Engineer: The site on our target, [ribosomal protein bS18]-alanine N-acetyltransferase from Saccharospirillum, mixes greasy helical side chains with charges and polar loops. How does a nanobody cover the first while finding partners for the rest?

The target sequence is: MKLLPARVDDFNALVILDAEAGPHPWSVMALQQALKESRVWQIEHDGELAGFLVGESVLDESSLLHLAVARAYQGRGLARQALKHWLVQLHRLGQQRCILEVRPSNVPALAVYQGLGFTQIGQRRRYYADGEDAWVMALTL

The starting nanobody is: QVQLVESGGGLVQAGGSLRLSCAASGFTLSDGNVYWYRQAPGKEREWVAAIYADGGPKEYADSVKGRFTISRDNAKNTVYLQMNSLKPEDTAVYYCYVVGRRHYWGQGTQVTVSA

Analyst: We can ask that of each variant, comparing it with the running best. All structures and outcomes here are computed, and none is measured. Numbering runs sequentially along each chain, with no antibody scheme.

Engineer: What does Tyr52His do in the binder's CDR2?

Analyst: It is inferior to the starting design by the score. Tyr52 hydrogen-bonds to the backbone of target Val28, whereas the histidine variant has no reliably predicted placement. Histidine can form hydrogen bonds too, but it may be too short to reach this partner.

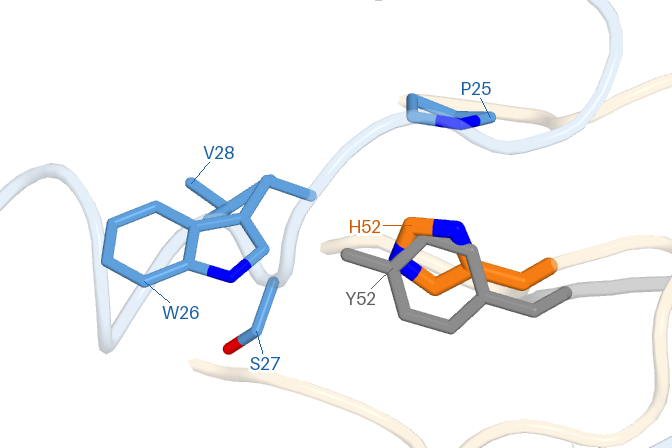
Tyr52His near target Pro25, Trp26, Ser27 and Val28, with the old side chain gray, the new one orange and target residues blue. In every panel, a dashed line is a polar contact in that particular model; the text counts only contacts that most of the models share.

Engineer: How about Asp54Arg, in the same loop?

Analyst: By the score, that variant is inferior. Binder Asp54 lies against target Asp130, so a positive charge might seem attractive, yet arginine leaves the docking uncertain. The target's own Arg103 is nearby, and a long cationic side chain could be repelled or crowded there.

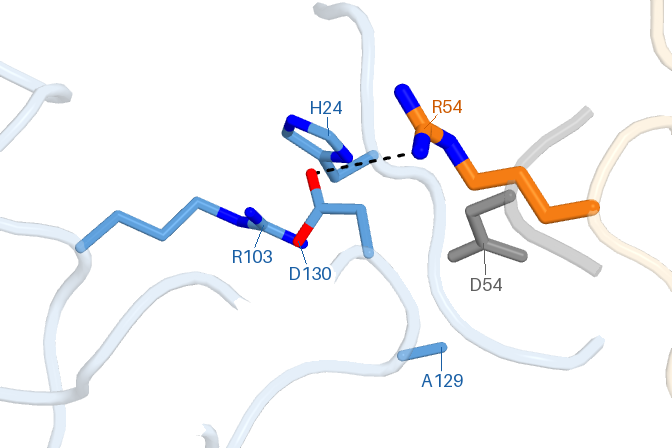
Asp54Arg with target His24, Arg103, Ala129 and Asp130.

Engineer: And Tyr52His/Tyr97Phe, spanning CDR2 and CDR3?

Analyst: The pair is inferior by the score, with no dependable arrangement of the complex. Binder Tyr97 touches target Glu20 and hydrogen-bonds to it through a hydroxyl that phenylalanine lacks. Since Tyr52His is unfavorable alone, however, we cannot tell what Tyr97Phe contributes.

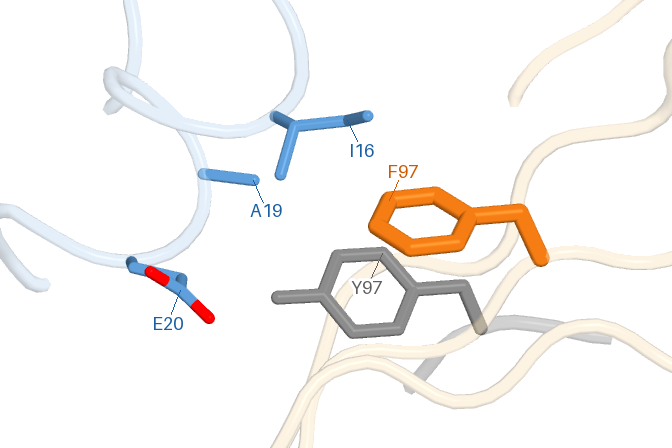
Tyr97Phe with target Ile16, Ala19 and Glu20.

Engineer: What happens with a larger ring, Tyr52Trp?

Analyst: The score rates it inferior, and the variant has no settled position on the target. Tryptophan is aromatic, but its donor sits elsewhere on a broader ring. It probably cannot reproduce the tyrosine's bond to the target's Val28 backbone.

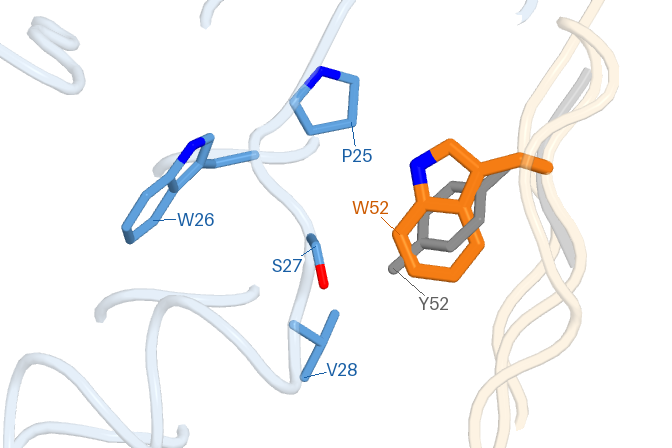
Tyr52Trp, overlaid on the earlier design's pose, with target Pro25, Trp26, Ser27 and Val28.

Engineer: What about Asn33Gly/Gly56Ala, in CDR1 and CDR2?

Analyst: Together they are inferior by the score. Binder Asn33 rests on target Pro25, and Gly56 only grazes target Ala129; afterward, no contacts can be trusted. Removing a side chain could cost packing, and replacing a glycine could strain a loop, but the effects are not separated.

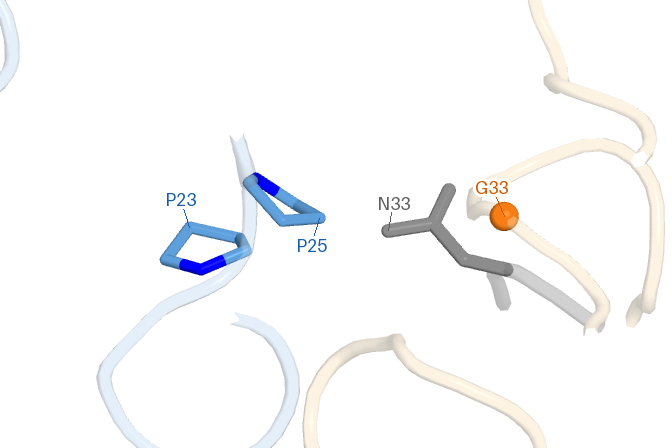
Asn33Gly with target Pro23 and Pro25.

Engineer: How does Tyr52Asp fare?

Analyst: It comes out inferior by the score, without a credible docked structure. Aspartate is much shorter than tyrosine and loses the ring entirely. That fits the idea that binder position 52 needs the right reach and shape to meet the backbone of target Val28.

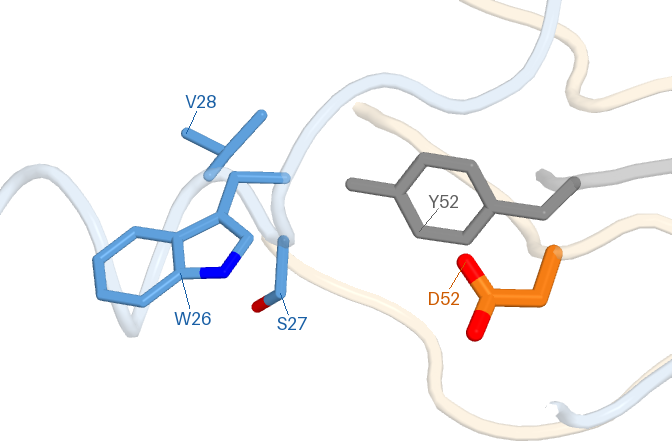
Tyr52Asp with target Trp26, Ser27 and Val28.

Engineer: What does His103Pro do in CDR3?

Analyst: It is far superior by the score and becomes the running best. Proline lies against target Glu20, as histidine did. Elsewhere, binder Tyr97 gains packing on target Ile16 while losing it on Glu20, and the binder's Arg101 backbone bonds to target Arg71. Binder Tyr35 loses contact with target Val28, and Glu59 loses its bond to the target's Met29 backbone. Proline restricts backbone rotation, so it may hold CDR3 in a shape that suits these helices.

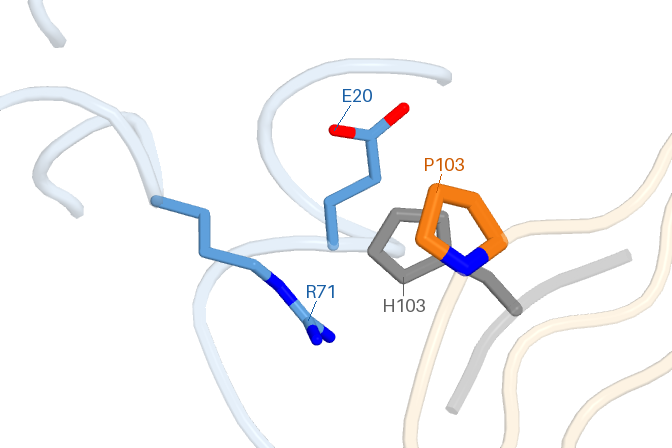
His103Pro with target Glu20 and Arg71.

Engineer: With that proline in place, what about Tyr35Asp/Gly100Leu?

Analyst: This variant is inferior by a wide margin on the score, and its placement is unresolved. Binder Tyr35 in CDR1 covers target Val15 and Ala19, a nonpolar patch ill suited to a carboxylate. Gly100 in CDR3 just brushes target Arg71, and leucine might crowd that loop. Either substitution could be responsible.

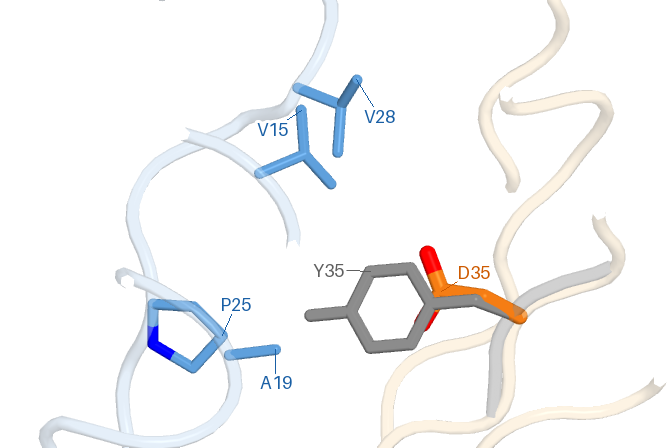
Tyr35Asp, overlaid on the earlier design's pose, with target Val15, Ala19, Pro25 and Val28.

Engineer: And Gly32Ala/Arg102Asn, in CDR1 and CDR3?

Analyst: The score finds it superior, so both substitutions carry forward. Binder position 32 makes no steady target contact before or after, and position 102 only skims target Arg71 either way. Binder Tyr35 regains target Val28, while framework Tyr37 gains packing on target Asn12 and a bond to its backbone. Alanine may steady CDR1, or asparagine may relieve repulsion from Arg71, but neither can be credited alone.

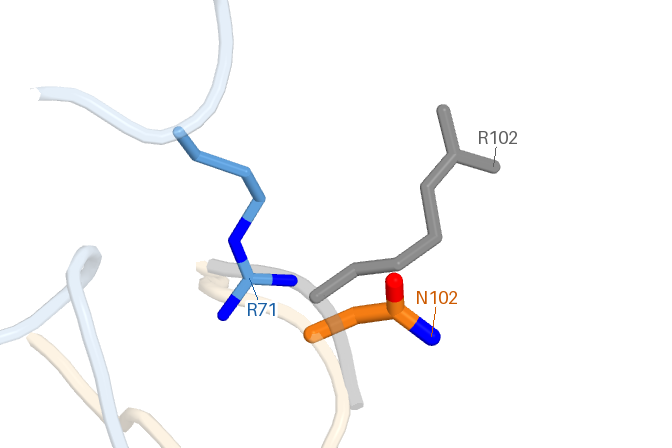
Arg102Asn with target Arg71.

Engineer: What comes of Glu59Phe in CDR2?

Analyst: It is much inferior by the score. Binder Glu59 hydrogen-bonds to target Ser27 and the Val28 backbone, and lies against Ser27 and Met29. With phenylalanine, no convincing complex emerges. A ring might suit methionine, but it would leave those polar groups without their partner.

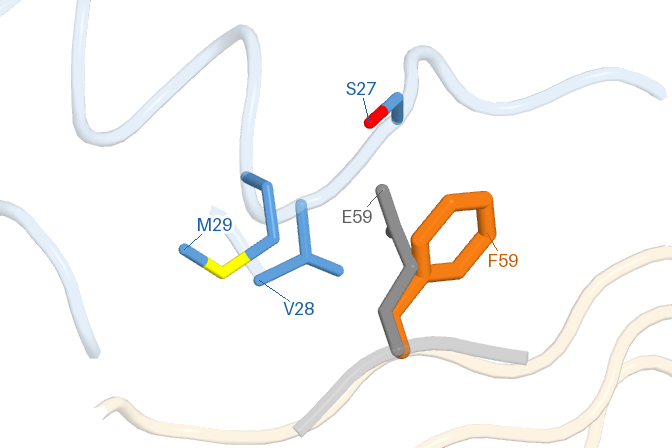
Glu59Phe, overlaid on the earlier design's pose, with target Ser27, Val28 and Met29.

Engineer: How about Glu59Tyr/Gly100Asp?

Analyst: By the score it is far inferior, and the docking is indeterminate. Tyrosine offers a hydroxyl, but probably cannot stand in for a compact carboxylate beside target Ser27 and Val28. Binder Gly100 has no steady target contact to lose, though aspartate could alter its loop. The pairing leaves the cause open.

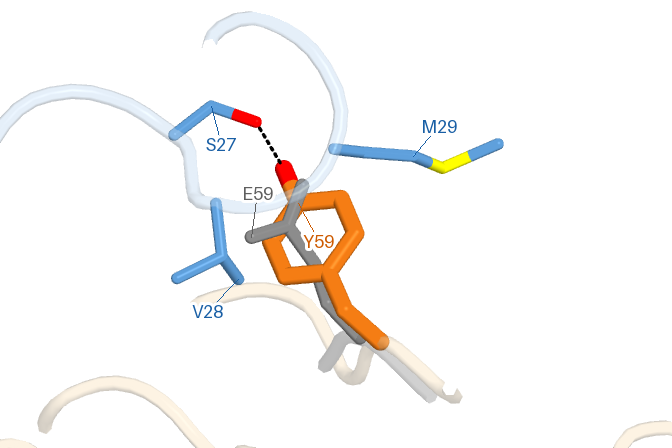
Glu59Tyr with target Ser27, Val28 and Met29.

Engineer: What is the effect of Tyr52Pro?

Analyst: The variant is markedly inferior by the score and has no trustworthy placement. In the running best, binder Tyr52 rests on target Pro25 as well as bonding to the Val28 backbone. Proline has neither the reach nor the hydroxyl, and it may also distort CDR2.

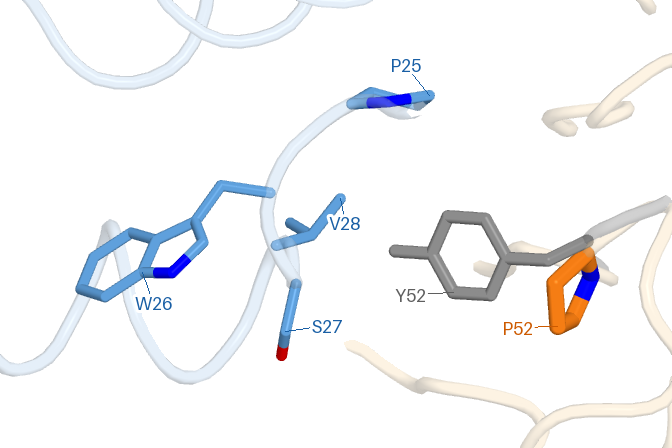
Tyr52Pro, overlaid on the earlier design's pose, with target Pro25, Trp26, Ser27 and Val28.

Engineer: And Asp54Gly?

Analyst: The score makes it far inferior. In the running best, binder Asp54 forms a salt bridge with target Arg103 and touches target Asp130. The variant docks differently, with Gly54 only glancing against target Ile121. As arginine is unfavorable here too, the carboxylate plausibly helps fix the binder's orientation.

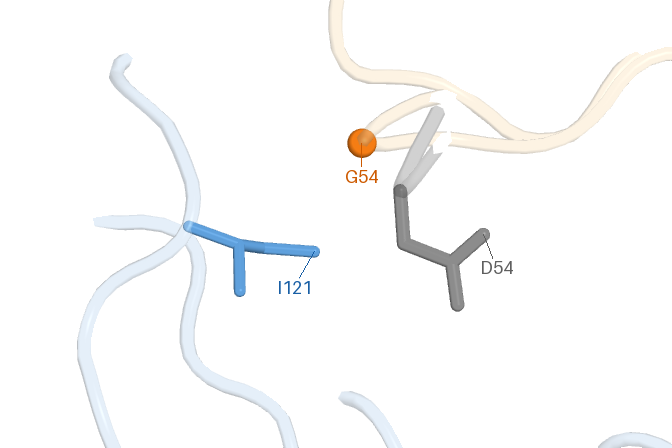
Asp54Gly with target Ile121, the old binder overlaid on the new pose.

Engineer: What does Tyr35Asp do by itself?

Analyst: Alone, it is greatly inferior by the score, with no well-defined complex. Binder Tyr35 now covers target Val15, Ala19 and Val28. Aspartate would strip that cover and put a charge against hydrocarbon. This substitution could therefore account for the earlier result with Gly100Leu, whose own effect remains unknown.

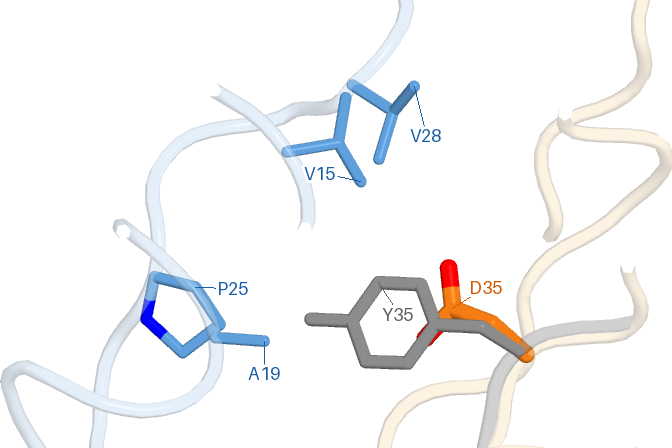
Tyr35Asp, overlaid on the earlier design's pose, with target Val15, Ala19, Pro25 and Val28.

Engineer: How does Val34Thr, in CDR1, compare?

Analyst: It is superior by the score and is kept in the running best. Neither valine nor the similarly shaped, more polar threonine touches the target steadily. Binder Tyr37 even loses its packing and hydrogen bond with target Asn12. The contacts do not explain this gain.

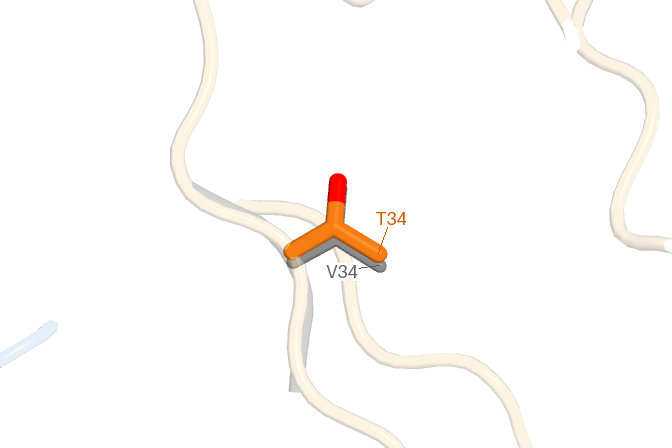
Val34Thr, with no target residue close enough to be drawn.

Engineer: What about Pro103Glu in the binder?

Analyst: That is strongly inferior by the score. Glutamate still touches target Glu20, but now two negative charges sit close together. Binder Tyr97 loses both its hydrogen bond and its packing with Glu20, which it has in the running best, and Asn102 loses a bond to target Arg71. Repulsion and the loss of proline's constraint may both disturb CDR3.

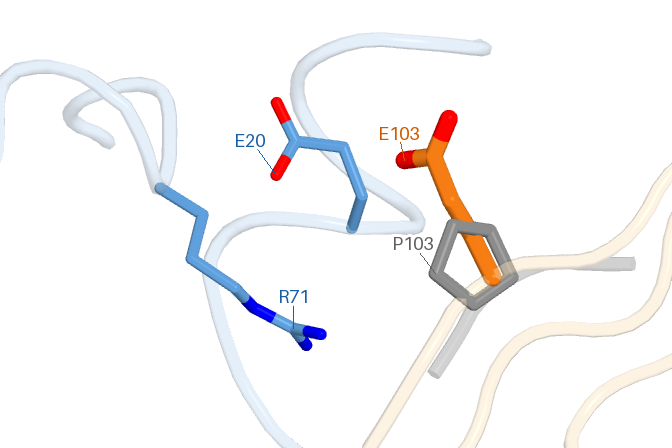
Pro103Glu with target Glu20 and Arg71.

Engineer: And Gly56Lys, in CDR2?

Analyst: By the score it is superior, and it joins the running best. Where glycine only grazes target Ala129, lysine hydrogen-bonds to the backbone of target Pro25. Binder Asp54 also gains packing and a hydrogen bond with target His24. A long, flexible donor seems well suited to reaching this loop's backbone.

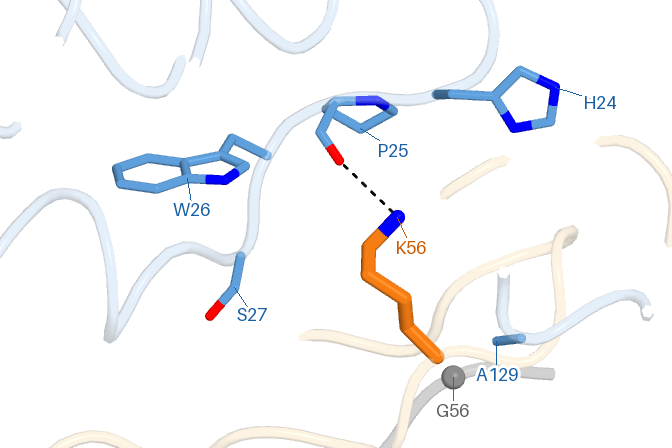
Gly56Lys with target His24, Pro25, Trp26, Ser27 and Ala129.

Engineer: Where does that leave the design?

Analyst: The overall best carries Gly32Ala/Val34Thr/Gly56Lys/Arg102Asn/His103Pro. It is far superior to the start by the score, and its interface is predicted with confidence.

Its sequence is: QVQLVESGGGLVQAGGSLRLSCAASGFTLSDANTYWYRQAPGKEREWVAAIYADGKPKEYADSVKGRFTISRDNAKNTVYLQMNSLKPEDTAVYYCYVVGRNPYWGQGTQVTVSA

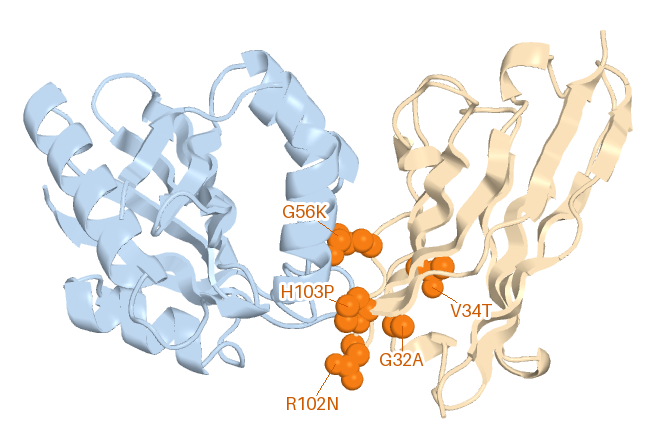
The final complex, with the target pale blue, the binder pale orange and side chains that differ from the start as orange spheres.

Engineer: So what does this target want from a binder?

Analyst: The predictions favor aromatic cover on its nonpolar helical surfaces. Binder Tyr35 covers target Val15, Ala19 and Val28. Framework Trp47 lies on target Phe11, Val28 and Met29, and Val99 on Ala19, though neither binder position is varied here.

Along the target's loops, they favor precisely placed polar groups: binder Tyr52 and Glu59 for the Val28 backbone, Glu59 also for Ser27, Lys56 for the Pro25 backbone, and Asp54 for His24 and Arg103. In CDR3, they favor Pro103 beside target Glu20, in a loop where Tyr97 bonds to Glu20 and both Asn102 and the Arg101 backbone bond to target Arg71.

They disfavor aspartate at binder position 35, glutamate at 103, phenylalanine at 59, arginine or glycine at 54, and every tested replacement of Tyr52. For predicted binding, the favored course is to preserve those aromatic and polar anchors while adjusting the loop residues around them.